Changing an antibody against an NKG2-A/NKG2-B-like protein

The target is the NKG2-A/NKG2-B type II integral membrane protein-like protein of Echinops telfairi.

Target sequence: MEDWVSYSNHCYYISTEKKNWPESQMACASKKSNLLVIENDEEMNFINSISSLSWIGLNRKSTSHDWFWINGSVFQTNKRLLKKTNHNCGMLYSNALHPDDCENSKTYICKCKL

Starting antibody Fv, numbered sequentially along each chain: VH: QVQLVQSGAEVKKPGSSVKVSCKASGGTFNDPSYSWVRQAPGQGLEWMGWIIPILDSDNYAQKFQGRVIITADESSNTAYMELNSLKSEDTAVYYCAKSISRRVGRGGSPIRLATGIWGQGTMVTVSS VL: DIVLTQTPLSLPVSLGDQASISCRSSQSLQDFFGYYDLHWYLQKPGQSPKLLIYKASNRFSGVPDRFSGSGSGTDFTLKISRVEAEDLGVYFCSQEVNFEYITFGAGTKLELK

Predicted complex (target, then binder):
């Protein structure tokens, strides 16, 4: 895959263009992939080594709802993101997950299986 | 080596506000975060909140929600903490503290390790 | 919120003694990615806190190797193999799990007998 990085049976696209969260999800879909779902700490460390501030596949329906990964997994309920009204999409920065306004533009990370 | 220099001591009346500055030098200002921590005389450390300047993201301890505003100014490499509606119980030394981090790769974000670099502290005395 | 309980609150020592300080948390300090976000600070009289140990067991730059940290889950320990005069002061543990908020232990005063 041109412009993709291979790691541990997956390919990753780190965008140079910026999009809001819904546009980023659609961009990953158009590449036959999904926004990144982080599955373990080894993957997190790898992604942190090659990307800075990026949208990932984490969101909630509204401020009053639980956070979910886009693959349907619930985000661990005993660990929470910051409480921020109307910040319903998740991003990766500094080896940590943060809420932000879904309409803000950022680079994004797509993931697919080899 | 990053150094943090805070504004000078202040004496305030109940009901007023104070704004303490924290100027960073010798490193990268906006990466990754700043916390404000206070210490009343003879007491332990009490976290007030943090800001992540690159994200323009702040968070506050529940006790201070609605009274504290933490901001950052990248043009002056300065973080600020403003505490409103001061009471005598707010008499304390106020510290700013910056996270330490490590870069693993060339293009990645810094890995945040701990709150590790502290300013000298600013004494705020609230008395009638 | 996560509560950190330090023991002992006061630790009288002679110079050259080994010292051990405990920090226990009300819940696991392991973050989503498997790191323990438990840190240790020394505050000497009239000074701001200084970082000693981060993420349970890593010495910060310039910290002498007589300081060591250990532990996992909810139980953490700071050890000083041979106490020196410059080590006297108040030791705090802290947590900042998942970049949410910070809490501190009440402190342990290391002082001469």
């Amino acid at each position: 895959m041109e412009d993709w990085v291979s790691y541990s049976n997956h390919c990753y696209y780190i965008s140079t263009e910026k999009k809001n969260w819904p546009e980023s999800q659609m961009a990953c879909a158009s590449k036959k992939s999904n926004l990144l779902v982080i599955e373990n700490d080894e993957e997190m460390n790898f992604i942190n080594s090659i990307s800075s501030l990026s949208w990932i596949g984490l969101n909630r329906k509204s401020t009053s709802h639980d956070w979910f990964w886009i693959n349907g997994s619930v985000f661990q309920t005993n660990k929470r993101l910051l409480k921020k009204t109307n910040h319903n999409c998740g991003m990766l920065y500094s080896n940590a997950l943060h809420p932000d306004d879904c309409e803000n533009s950022k680079t994004y990370i797509c993931k697919c299986k080899l | 080596q990053v150094q943090l220099v805070q504004s000078g001591a202040e004496v305030k009346k109940p009901g007023s506000s104070v704004k303490v500055s924290c100027k960073a030098s010798g490193g990268t200002f906006n990466d990754p975060s700043y916390s404000w921590v206070r210490q009343a005389p003879g007491q332990g450390l009490e976290w007030m909140g943090w800001i992540i300047p690159i994200l323009d993201s702040d968070n506050y301890a529940q006790k201070f929600q609605g009274r504290v505003i933490i901001t950052a100014d990248e043009s002056s490499n300065t973080a600020y903490m403003e505490l409103n509606s001061l009471k005598s119980e707010d008499t304390a030394v106020y510290y700013c503290a910056k996270s330490i981090s490590r870069r693993v790769g060339r293009g990645g974000s810094p890995i945040r390790l701990a709150t590790g670099i502290w300013g000298q502290g600013t004494m705020v005395t609230v008395s009638s | 919120d996560i509560v950190l309980t330090q023991t002992p609150l006061s630790l009288p020592v002679s110079l050259g003694d080994q010292a051990s300080i405990s920090c226990r948390s009300s819940q696991s300090l392991q973050d989503f990615f498997g790191y323990y976000d438990l840190h240790w600070y020394l505050q000497k009289p009239g000074q701001s806190p200084k970082l000693l140990i981060y993420k349970a067991s890593n010495r910060f730059s310039g910290v002498p190797d007589r300081f060591s940290g250990s532990g996992s889950g909810t139980d953490f320990t700071l050890k000083i193999s041979r106490v020196e005069a410059e080590d006297l002061g108040v030791y705090f543990c802290s947590q900042e799990v998942n970049f949410e908020y910070i809490t501190f232990g009440a402190g342990t005063k290391l002082e001469l007998k």

All structures and effects here come from comparing computed models, not from measurement.

The first variant combines heavy-chain N30S and R112Y with light-chain L38F and N98P. Heavy-chain N30 grazes target Y93, and R112 hydrogen-bonds through its backbone to target S94. Light-chain N98 rests against target K79, while L38 has no steady contact. Applied to this binder, the set is predicted to benefit binding, and it becomes the working design. Heavy-chain Y112 keeps the backbone bond, and light-chain P98 only brushes target K79. Beside it, light-chain F99 gains contact with target S94, and E100 bonds to the backbone of target L81. Proline may steady this loop, though no replacement can be credited alone.

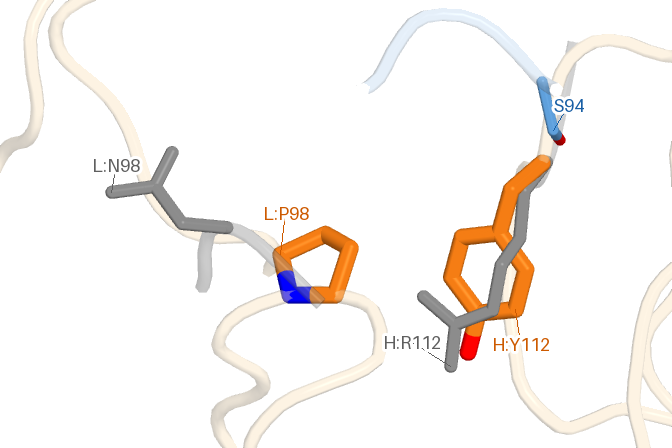
Light-chain N98P and heavy-chain R112Y with target S94, the old binder laid onto the new pose, showing old side chains in gray, new ones in orange and target residues in blue. Throughout, dashed lines are the polar contacts of just the one model drawn; the description keeps to bonds found in a majority of the models.

Next come heavy-chain V104I and Y112R. The valine lies against target S49, and the tyrosine's backbone bonds to target S94. In this variant, predicted binding is weaker than in the working design, which stays. The isoleucine scarcely reaches target S49, while the arginine keeps the backbone bond. Either the looser contact or the missing aromatic ring could be responsible.

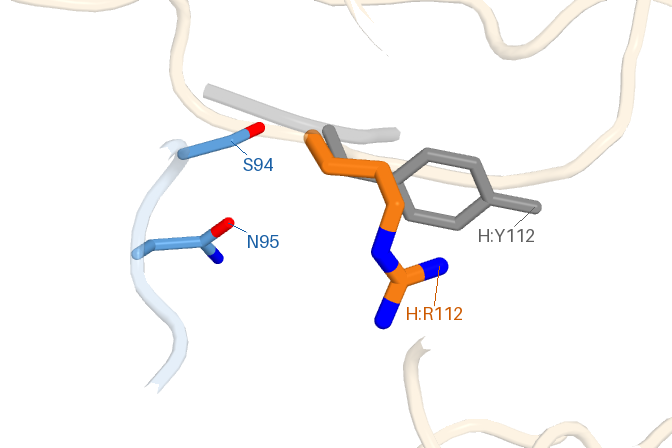
Heavy-chain Y112R with target S94 and N95.

Heavy-chain N59P is paired with light-chain F99Y. The asparagine contacts target L81, and the phenylalanine sits against target S94, A96 and H98. If these are introduced, binding is expected to weaken, so neither is kept. The proline has no steady partner, and the tyrosine trades target A96 for Y93. Heavy-chain P32 and I52 lose target Y93, suggesting that the added hydroxyl or the constrained backbone disturbs neighboring packing.

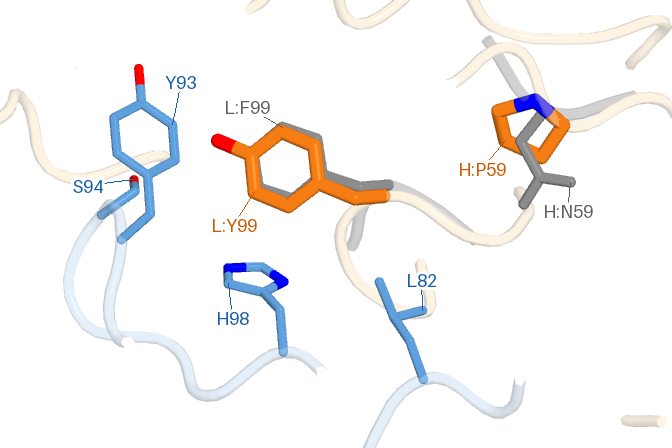
Light-chain F99Y and heavy-chain N59P with target L82, Y93, S94 and H98, the old binder laid onto the new pose.

Another variant carries heavy-chain D58E and G108S with light-chain Y35R and E100V. Heavy-chain D58 and G108 make backbone hydrogen bonds to target K84 and S49, respectively. Light-chain Y35 grazes target N95, while E100 lies along target K79, R80 and L81, bonding to the backbone of the latter two. Given these replacements, predicted binding stays about level, and the working design is unchanged. Light-chain R35 forms a salt bridge with target D41 and bonds to the backbone of target N95, but the hydrogen bonds at the other replaced positions disappear. Gains and losses plausibly cancel.

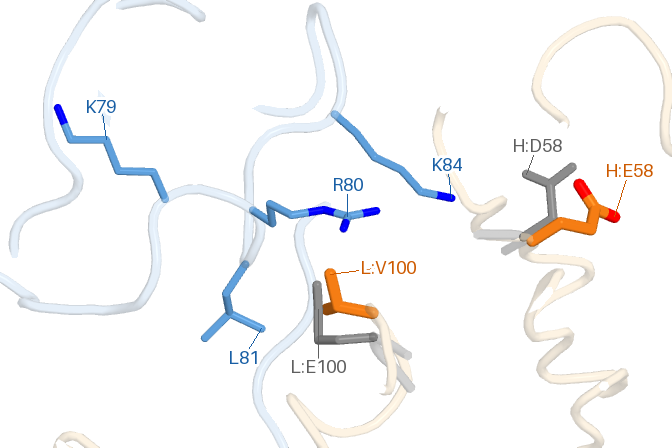
Light-chain E100V and heavy-chain D58E with target K79, R80, L81 and K84.

Heavy-chain L55S and Y112F now join light-chain F99S. The leucine nestles against target M91, Y93 and H98, the tyrosine's backbone bonds to target S94, and the phenylalanine covers target S94, A96 and H98. The modelled interaction loses a great deal of strength against the working design, and the variant is dropped. It has no reliable placement on the target. Small, polar serines probably leave this largely nonpolar patch uncovered.

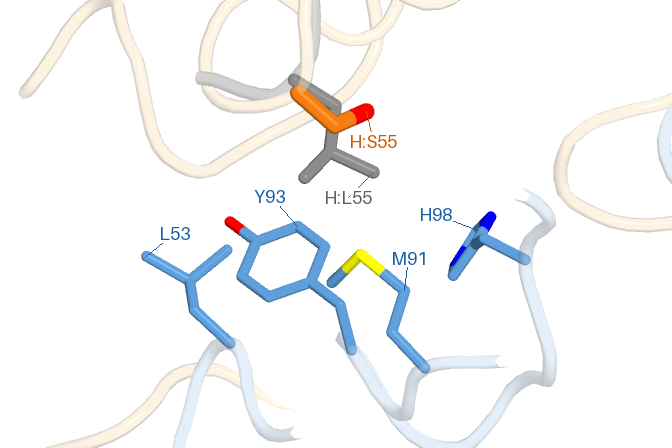
Heavy-chain L55S with target L53, M91, Y93 and H98, the variant laid onto the earlier design's pose.

The next pair is heavy-chain S109L and light-chain F99I. The serine hydrogen-bonds with target N48, S51 and S94 and touches target S52 and Y93, while the phenylalanine meets target S94, A96 and H98. Applied to this binder, the pair is predicted to be highly detrimental and is discarded. No trustworthy complex emerges. Leucine has no hydroxyl and may crowd the serine's site, while isoleucine lacks the phenylalanine's flat face.

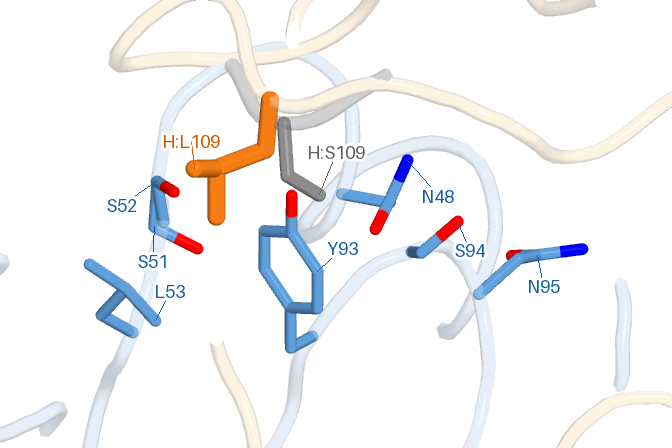
Heavy-chain S109L with target N48, S51, S52, L53, Y93, S94 and N95, the variant laid onto the earlier design's pose.

Heavy-chain I54M and D58W alter an isoleucine touching target L53 and Y93 and an aspartate whose backbone bonds to target K84. In this variant, computed binding is far weaker than in the working design, which stands. The methionine retains only target Y93, the tryptophan merely skims target K84, and light-chain E100 loses target K79 and R80. A bulky, neutral ring may suit the lysine's surroundings less well than a small acid does.

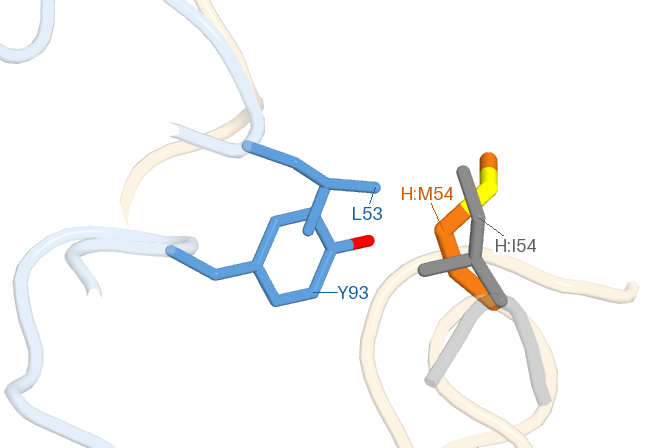
Heavy-chain I54M with target L53 and Y93.

Heavy-chain S33D comes with light-chain Y35N and A56V. Of the old residues, only the tyrosine reaches the target, lightly, at N95. If these are introduced, binding is expected to improve, and this becomes the working design. Light-chain N35 hydrogen-bonds to target D41, while the other two positions remain without steady contact. The pose shifts, bringing heavy-chain N59 against target L82 and light-chain L29 and F32 against target K79 and W69, respectively, at the cost of some heavy-chain packing around target Y93 and L53. The short amide likely suits the aspartate, although indirect effects may matter too.

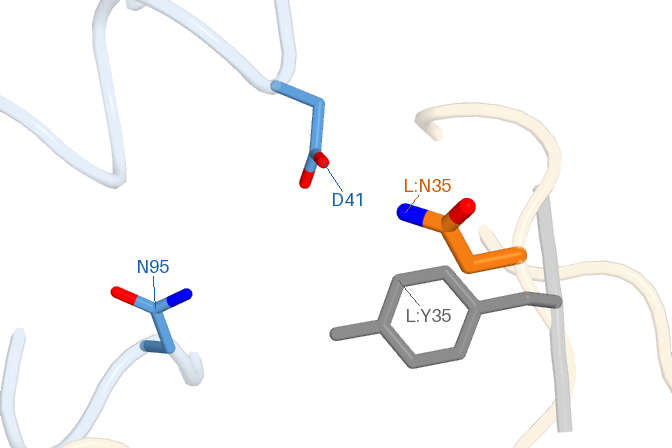
Light-chain Y35N with target D41 and N95.

Heavy-chain S109T is tried with light-chain L29Y and N35K. The serine bonds to target N48, S51 and S94, the leucine contacts target K79, and the asparagine bonds to target D41. Given these replacements, predicted binding drops, and none is kept. The threonine holds target N48 but loses the bonds to S51 and S94, perhaps because its methyl group intrudes. The tyrosine meets target R80 instead of K79, and the lysine hardly reaches target D41. Opposite charges do not guarantee a salt bridge.

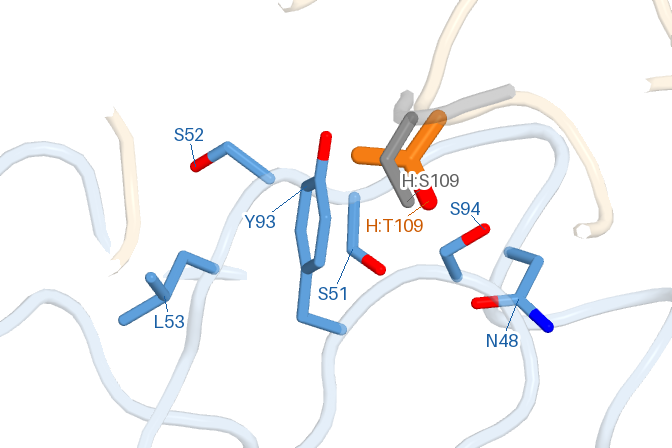
Heavy-chain S109T with target N48, S51, S52, L53, Y93 and S94.

Heavy-chain D31Y and Y112Q change an aspartate bonded to target Y93 and a tyrosine that both touches target S94 and bonds to it through the backbone. The modelled interaction loses much of the working design's strength, so the pair is set aside. The new tyrosine lies against target Y93 and S94 without the aspartate's bond. The glutamine makes backbone bonds to target S94 and N95, but both it and light-chain F99 lose their packing against S94. Backbone bonding alone seems insufficient here.

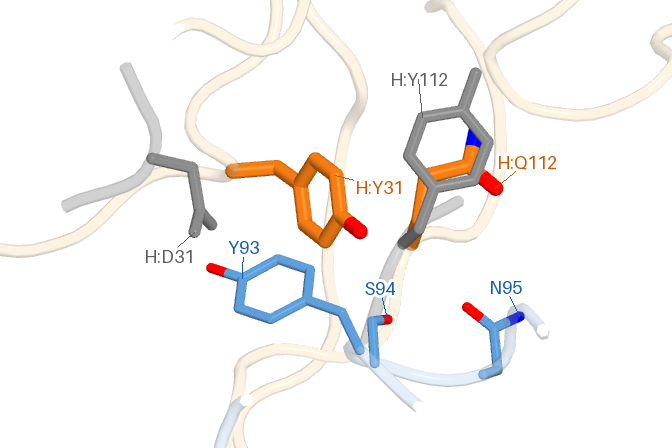
Heavy-chain Y112Q and D31Y with target Y93, S94 and N95.

Heavy-chain G108K and P110L alter a glycine that skims target N48 through S51 and a proline whose backbone bonds to target S94. Applied to this binder, they are predicted to benefit binding, giving a new working design. The lysine has no steady contact, and the leucine keeps the backbone bond. Elsewhere on the heavy chain, I52 regains target Y93, S57 bonds to target H98 and D58 forms a salt bridge with target K84, while D31, L55 and S109 give up some interactions. The gain appears indirect, possibly from a reshaped loop.

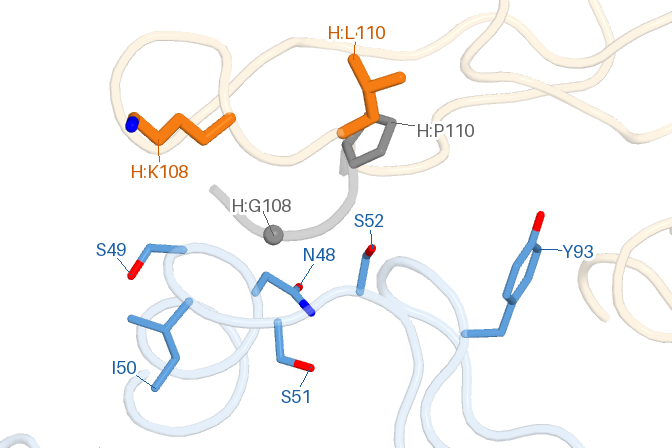
Heavy-chain P110L and G108K with target N48, S49, I50, S51, S52 and Y93.

Light-chain K55Y and F99I replace a lysine grazing target N95 and a phenylalanine set against target Y93, S94 and A96. In this variant, predicted binding is much weaker than in the working design, which is retained. The tyrosine bonds to target N95, but the isoleucine touches only target Y93 and H98. Heavy-chain S57 and D58 also lose their hydrogen bonds to target H98 and K84. The phenyl ring may help seat both chains.

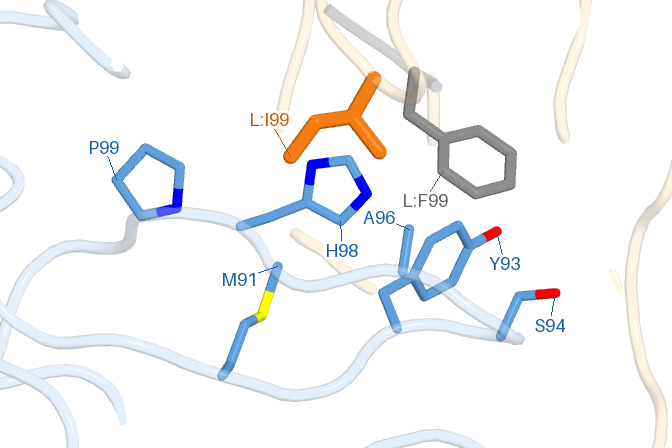
Light-chain F99I with target M91, Y93, S94, A96, H98 and P99.

Heavy-chain L55F, S57T and Y112W accompany light-chain V97L. Heavy-chain L55 contacts target L53, M91 and Y93, S57 bonds to target H98, and Y112 makes backbone bonds to target S94 and N95. Light-chain V97 touches target K79. If these are introduced, binding is expected to weaken sharply, so they are left out. The variant finds no dependable position on the target. Every replacement adds bulk, making crowding a plausible cause.

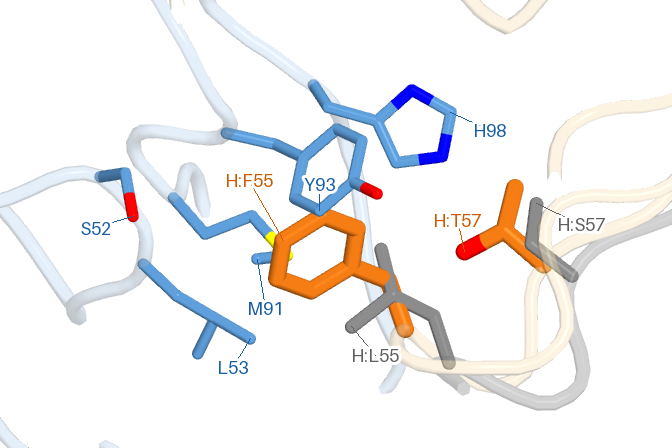
Heavy-chain L55F and S57T with target S52, L53, M91, Y93 and H98, the variant laid onto the earlier design's pose.

Heavy-chain L55Q and L110F are combined with light-chain F32E and F99S. Heavy-chain L55 covers target L53, M91 and Y93, and L110 bonds through its backbone to target S94. Light-chain F32 meets target W69 and F75, and F99 meets target Y93, S94 and A96. Given these replacements, predicted binding drops steeply, and the working design remains. No convincing arrangement is found, probably because polar or charged groups replace nonpolar anchors.

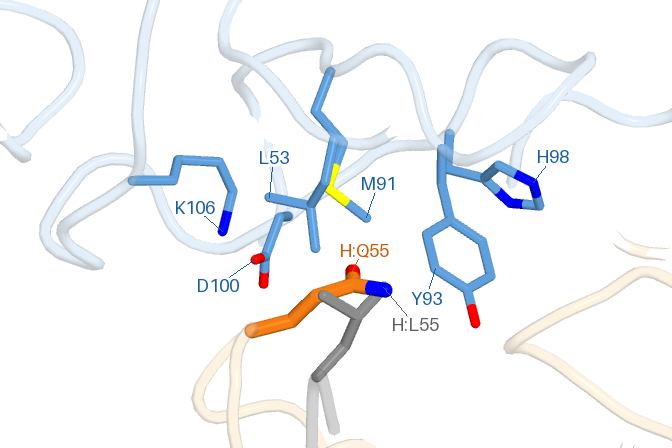
Heavy-chain L55Q with target L53, M91, Y93, H98, D100 and K106.

The best design carries heavy-chain N30S, S33D, G108K, P110L and R112Y with light-chain Y35N, L38F, A56V and N98P. It is predicted to bind far better than the start, with a confidently modelled interface.

Final sequence: VH: QVQLVQSGAEVKKPGSSVKVSCKASGGTFSDPDYSWVRQAPGQGLEWMGWIIPILDSDNYAQKFQGRVIITADESSNTAYMELNSLKSEDTAVYYCAKSISRRVGRGKSLIYLATGIWGQGTMVTVSS VL: DIVLTQTPLSLPVSLGDQASISCRSSQSLQDFFGNYDFHWYLQKPGQSPKLLIYKVSNRFSGVPDRFSGSGSGTDFTLKISRVEAEDLGVYFCSQEVPFEYITFGAGTKLELK

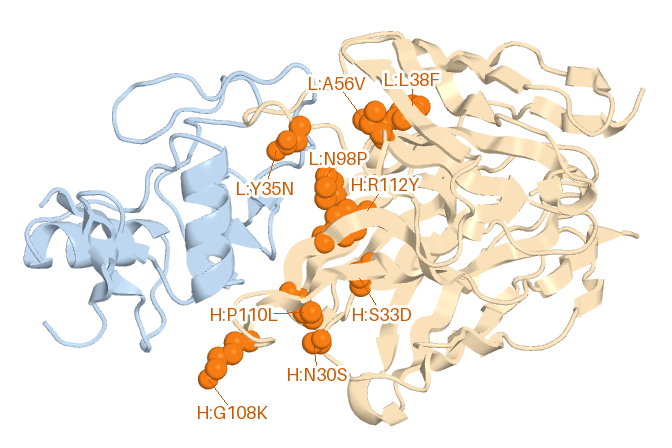
The whole final complex, with the target pale blue, the binder pale orange and side chains that differ from the start as orange spheres.

Against this target, the predictions favor nonpolar cover of the surface around L53, M91, Y93 and A96, supplied by heavy-chain I52 and L55 and light-chain F99. Light-chain F32 adds an aromatic contact with target W69 and F75, and F33 one with target M44 and L97. Polar partners complete the interface: light-chain N35 for target D41, heavy-chain S57 for target H98, and the acidic heavy-chain D58 for target K84. Along target N48, S94 and N95, the favored loop has a small serine at heavy-chain 109, backbone bonds from 110 and 112, and tyrosine at 112.

The models argue against enlarging heavy-chain S109, making heavy-chain L55 polar or bulkier, and replacing light-chain F99 or heavy-chain Y112. Because every replacement came with others, these preferences are inferred from recurring patterns rather than isolated effects.